# Nanobody substitutions against a GIY-YIG nuclease family protein

The starting design is a 113-residue nanobody that sits against a GIY-YIG nuclease family protein using all three CDR loops and part of its framework. The structures here are predicted, and every change in binding is a computational model's judgment, not a measurement.

Target sequence: MGQSQWYVYLLRGRQRRFYCGITTDLERRVWEHNNDQSRASKCAWACRPLVLVWSTPAESRAEASRIEARIKRLRRPQKQQLVKGELQLKDLTG

Starting design: QVQLVESGGGLVQPGRSLRLSCAASGYILRIVNFAWYRQAPGKQRELVASISNFGIKIYADSVKGRFTISRDNGKNTVYLQMNSLKPEDTAVYYCNVWDGEYWGQGTQVTVSS

The predicted pose of the binder on its target:
Amino acid sequence: MGQSQWYVYLLRGRQRRFYCGITTDLERRVWEHNNDQSRASKCAWACRPLVLVWSTPAESRAEASRIEARIKRLRRPQKQQLVKGELQLKDLTG
Amino acid sequence: QVQLVESGGGLVQPGRSLRLSCAASGYILRIVNFAWYRQAPGKQRELVASISNFGIKIYADSVKGRFTISRDNGKNTVYLQMNSLKPEDTAVYYCNVWDGEYWGQGTQVTVSS
């Protein structure tokens, strides 16, 4: 197997807090954050239950990381706009 | 505004199957994520399954291997195929879009002998 598909993802937890990350396996990673404390980020674990609310494929790990960094800078209303499709990734990374 | 209409619930015996549908109508520019939740009496509402516009599916552990979520973007409709039903699957099943902004009225699923 050559390359794995990278994704950038946004989870929504308690009090509508958002967590952003990257992975090659969305289902596994969401499961880990909700069910496996040793593999979950501390912030994500504290905010369970977490729901996958947005994701996008990325061409590489490096691209996924750049997109992740940009999304992490967004304020909550803009993250909500991504979830609703009112804001698109192209409008962020140019 | 968006309207969500669930259908396909009913009373079935354990081991049987049901297929739920949820049709979205009204102002439906883009639905990024559909989800099914369920709530049994006296219990908190829990996520059952979700599907993204890229086809990424997430399932609760309790339903993995038995339930399948799918969507038809041309009809703005999401489906939940529920196989090998168990009494603990008894609940009202709710369709949801835009992470809780819009909910349907729910459809009752009862699994009982």

Numbering is sequential along each chain, not by an antibody scheme. In CDR1, Arg30 and Val32 rest on target Gly85 and Val83, and Asn33 hydrogen-bonds to the backbone of target Leu52. CDR2 lays Phe54, Ile56 and Ile58 across a surface that includes target Pro57, Tyr7, Leu26 and Leu52. In CDR3, Asp99 pairs with target Arg12 and Arg16, while Trp98 and Glu101 meet target Lys84. Framework residues Asp61 and Lys64 reach target Trp31 and Glu27.

Each variant is made from the incumbent, the best design so far, and compared with it. A substitution is carried forward only where stated.

## 1. V32Q

Binder Val32 in CDR1 rests against Val83 in a target helix. With glutamine here, predicted affinity is far lower. The model cannot place the variant reliably, but a longer, polar side chain probably suits this nonpolar contact poorly.

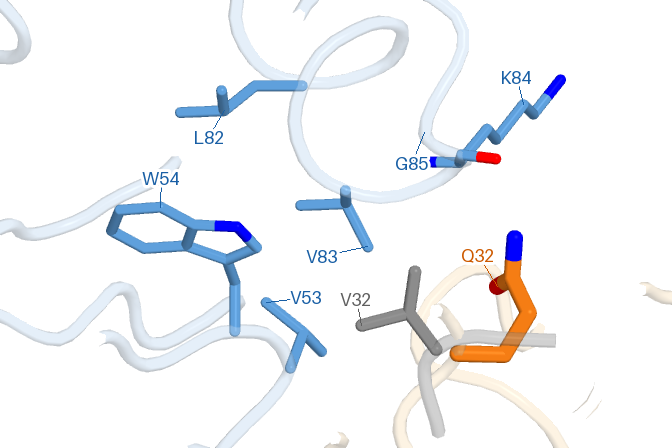
V32Q, with the old side chain gray, the new one orange, and target residues including Trp54 and Val83 blue. Each close-up shows one of several predicted models, with close polar atoms joined by dashes; the description keeps to bonds found in a majority of the models.

## 2. I31H

Binder Ile31 in CDR1 has no consistent contact with the target. The histidine variant is predicted to bind more weakly. It has no dependable pose, and the contacts do not explain the loss.

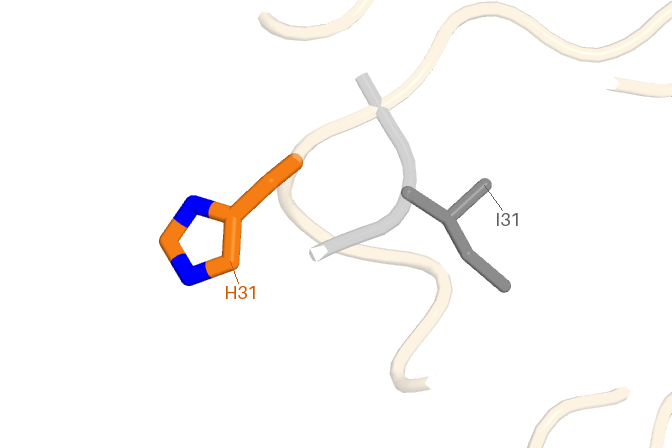
I31H, with no target residue near enough to be drawn.

## 3. F54V

Binder Phe54 in CDR2 lies against target Pro57. Computed binding goes down with valine. The new geometry is uncertain, though a small side chain plausibly cannot cover the proline as an aromatic ring does.

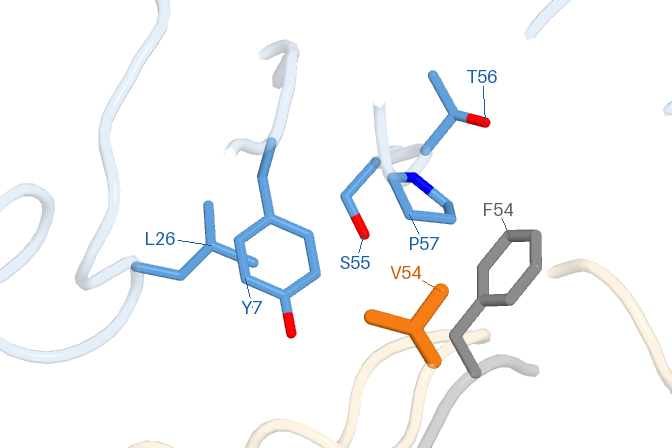
F54V beside target Ser55, Thr56 and Pro57.

## 4. D99L

Binder Asp99 forms salt bridges with target Arg12 and Arg16, makes a backbone hydrogen bond to that same Arg16, and touches target Val53. Leucine is predicted to be very harmful. No reliable pose emerges; a likely cause is that a bulky, uncharged side chain cannot pair with the arginines.

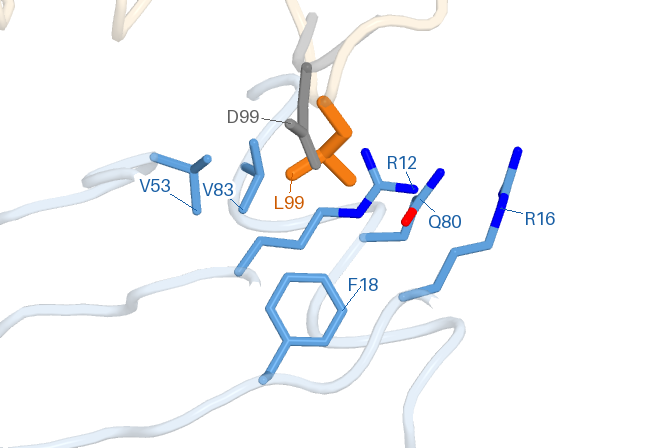
D99L among target Arg12, Arg16 and Val53.

## 5. S52H

Binder Ser52 in CDR2 only grazes target Ser55. Histidine leaves predicted affinity about the same, and the incumbent stays. The ring settles against target Leu52 and Val53, so the added contact may only repay the cost of burying a polar group.

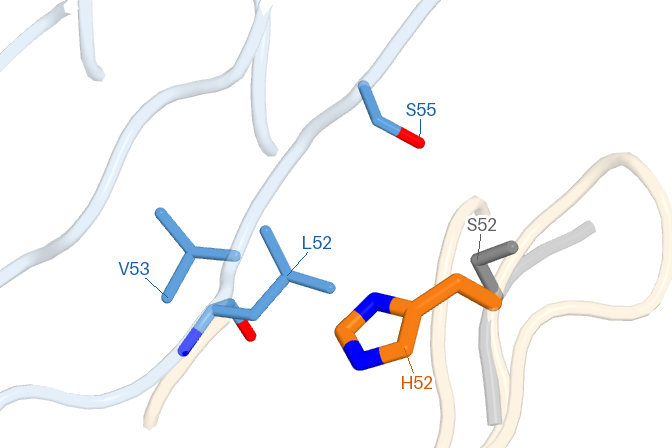
S52H near target Leu52, Val53 and Ser55.

## 6. W98Y

Binder Trp98 in CDR3 leans on target Lys84. The tyrosine variant is predicted to bind much more tightly and becomes the incumbent. Tyr98 keeps the lysine contact, and binder Val32 now also reaches target Trp54. The smaller ring may let the neighbouring loop sit closer while still offering the lysine an aromatic face.

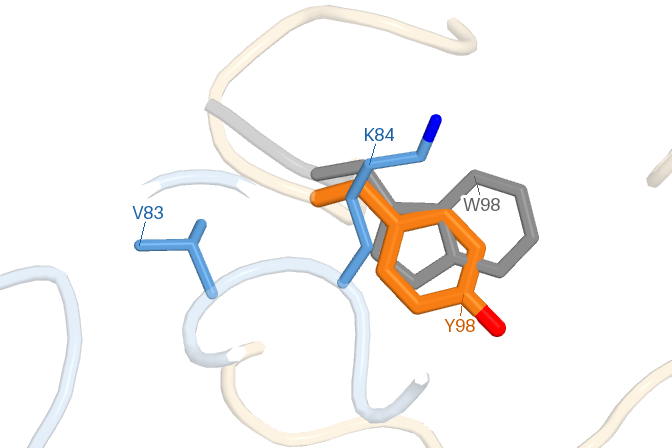
W98Y beside target Val83 and Lys84.

## 7. G100T

Binder Gly100 in CDR3 makes no lasting target contact. With threonine, the design is far inferior by the score. Thr100 meets target Val83 and Lys84, and the nanobody shifts. Binder Asn53, Phe54 and Ile56 gain contacts with target Ser55, Tyr7 and Glu27 respectively, but binder Val32 leaves target Trp54 and binder Ile58 leaves target Glu27 and Leu52. A side chain here seems to push the binder into a less favorable seat.

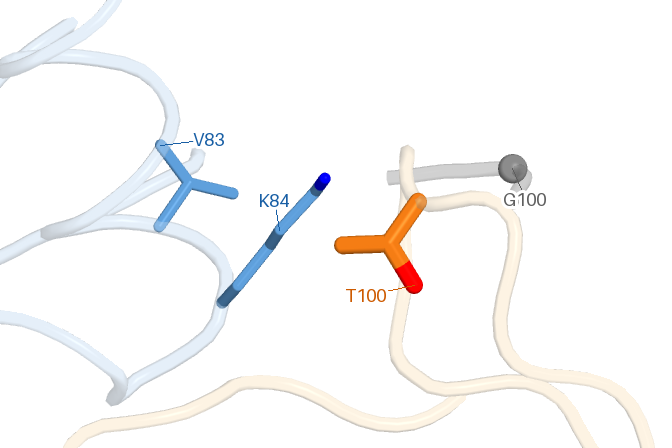
G100T next to target Val83 and Lys84.

## 8. F54V

In the incumbent carrying Tyr98, binder Phe54 spans target Ser55, Thr56 and Pro57. Predicted affinity is lower with valine, as it is in the starting background. Val54 holds no consistent contact, which supports the idea that it is too short to reach this strand.

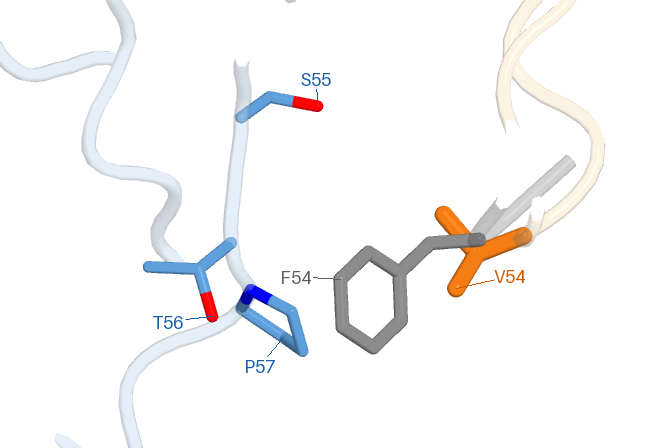
F54V with target Ser55, Thr56 and Pro57.

## 9. I56L

Binder Ile56 in CDR2 nestles against target Tyr7 and Leu26. Computed binding drops sharply with leucine, and the variant's placement is unresolved. Since these side chains match in size and are both hydrophobic, the position of the branch probably matters.

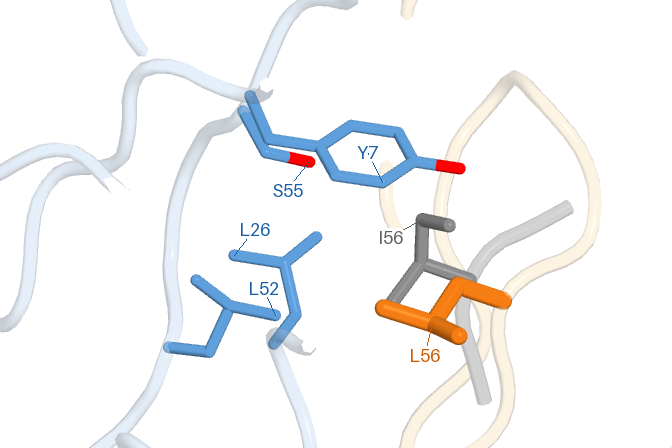
I56L near target Tyr7 and Leu26.

## 10. N33T

Binder Asn33 hydrogen-bonds to the backbone of Leu52 in a target strand. The threonine variant is predicted to bind far more weakly. Thr33 only brushes target Leu52 and Val53, and the hydrogen bond is gone, probably because the hydroxyl cannot reach as far as the amide.

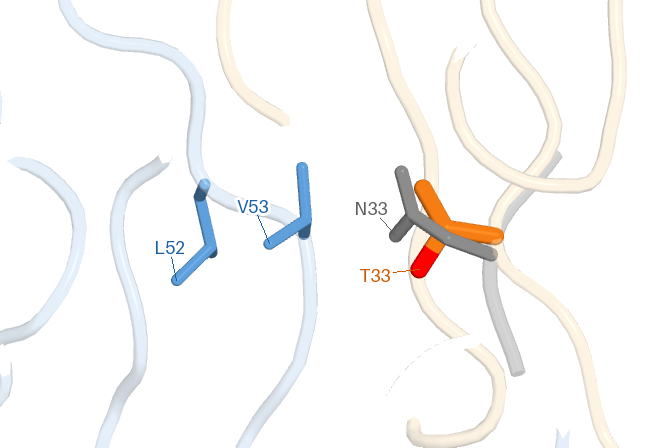
N33T beside target Leu52 and Val53.

## 11. D99L

With Tyr98 in place, binder Asp99 still bridges target Arg12 and Arg16 and touches target Val53. Leucine is again far inferior by the score. The model finds no settled arrangement, consistent with a greasy side chain being a poor partner for this basic patch in either background.

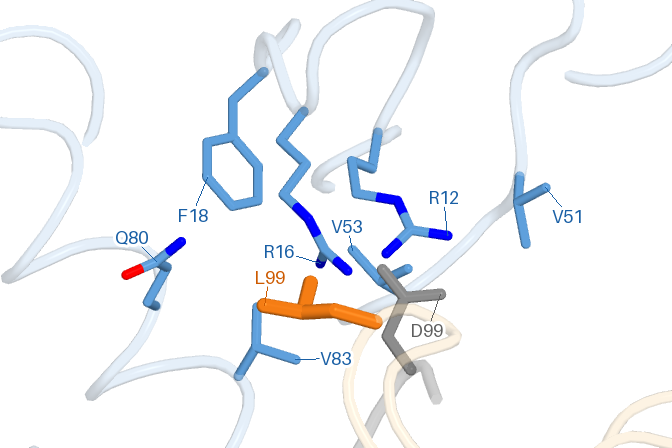
D99L with target Arg12, Arg16, Val51 and Val53.

## 12. L29W

Binder Leu29 in CDR1 has only glancing contact with target Glu86. Tryptophan is predicted to be harmless but brings no clear gain, and it is not kept. Trp29 lies on target Gly85 and hydrogen-bonds to its backbone, which suggests that extra contact with this loop is worth little.

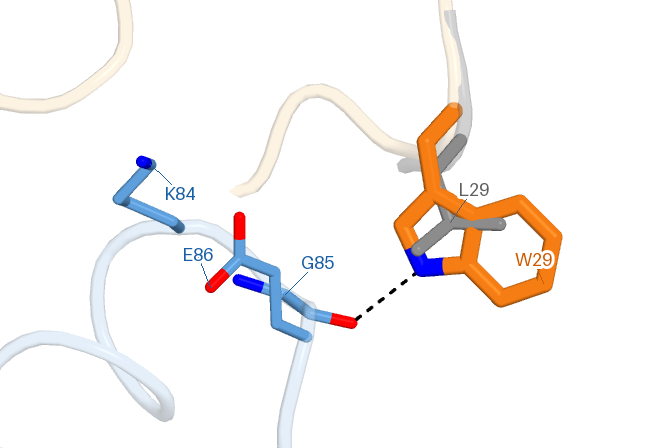
L29W near target Lys84, Gly85 and Glu86.

## 13. D99E

This substitution lengthens binder Asp99, the partner of target Arg12 and Arg16, by one methylene while keeping its charge. Predicted affinity is far lower. No trustworthy pose results, but charge alone is evidently insufficient; the site probably needs a short side chain to position the carboxylate.

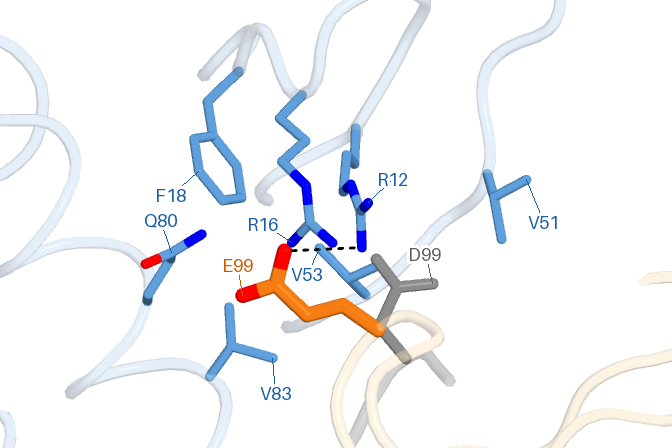
D99E among target Arg12, Arg16 and Val53.

## 14. I56M

Unbranched methionine replaces binder Ile56, which contacts target Tyr7 and Leu26. The substitution is predicted to be strongly harmful. Met56 touches the same residues, so the contacts alone do not account for it. Together with the leucine result, this suggests a preference for isoleucine's stiffer, beta-branched shape.

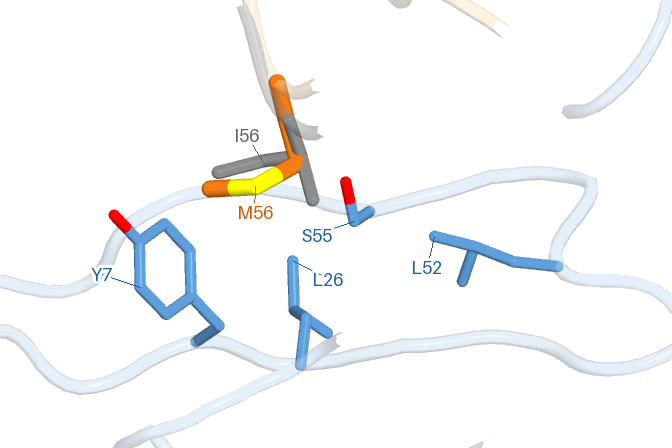
I56M beside target Tyr7 and Leu26.

## 15. D99G

Glycine removes the side chain with which binder Asp99 engages target Arg12, Arg16 and Val53. Computed binding goes down, though less than with leucine or glutamate. The salt bridges vanish and the nanobody moves, with Gly99 making a backbone hydrogen bond to target Arg12. Binder Arg30 and Tyr98 gain hydrogen bonds to target Leu82 and Gln80, binder Asn33 meets target Val53, and binder Ile58 loses target Glu27. Glycine may leave room for a partial recovery that larger side chains prevent.

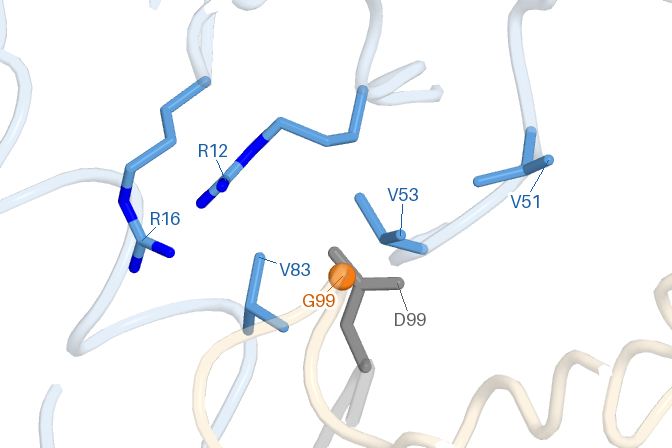
D99G with target Arg12, Arg16 and Val53.

## 16. R30V

Binder Arg30 in CDR1 lies against target Gly85 and Gln88 and hydrogen-bonds to the latter. The valine variant is superior by the score and becomes the incumbent. Val30 keeps only the Gly85 contact, so no new interaction explains the gain. Perhaps holding a long, flexible arginine in place costs more than its hydrogen bond returns.

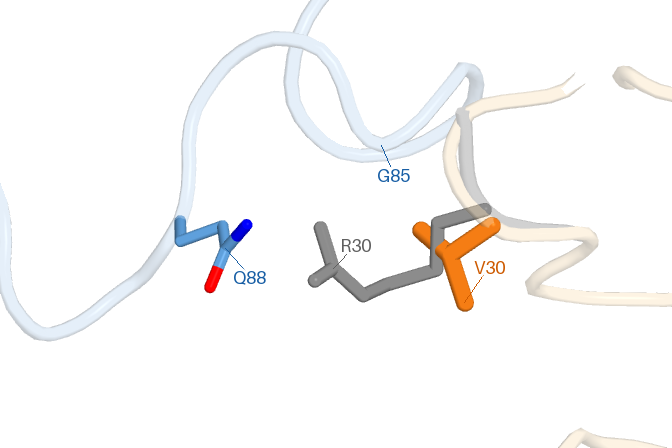
R30V near target Gly85 and Gln88.

## The resulting design

The best design overall carries W98Y and R30V. It is predicted to bind far more tightly than the starting design, with moderate confidence in the modelled interface.

Final design: QVQLVESGGGLVQPGRSLRLSCAASGYILVIVNFAWYRQAPGKQRELVASISNFGIKIYADSVKGRFTISRDNGKNTVYLQMNSLKPEDTAVYYCNVYDGEYWGQGTQVTVSS

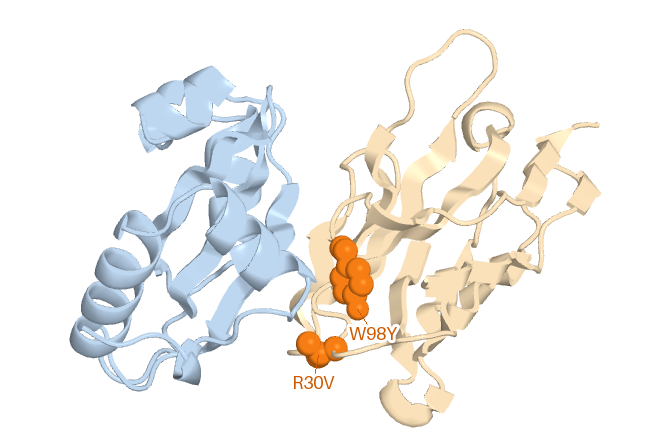
The whole final complex, with the target pale blue, the binder pale orange, and the side chains changed by R30V and W98Y as orange spheres.

## What this target wants from a binder

The predictions favor precisely placed polar groups: aspartate at binder position 99 for target Arg12 and Arg16, and asparagine at 33 for the backbone of target Leu52. They also favor nonpolar side chains of particular shapes, with binder Val32 on target Trp54 and Val83, binder Phe54 along target Ser55 to Pro57, and binder Ile56 against target Tyr7 and Leu26. At target Lys84, which also pairs with binder Glu101, tyrosine is preferred to tryptophan at binder position 98. Beside target Gly85, compact valine is preferred to arginine at binder position 30.

The predictions argue against threonine in place of binder Gly100, histidine at 31, glutamine at 32, and shortening 33 or 54. Chemical similarity is no safeguard, since D99E, I56L and I56M all sharply lower computed binding. Larger rings at binder positions 29 and 52 add contact without a predicted benefit.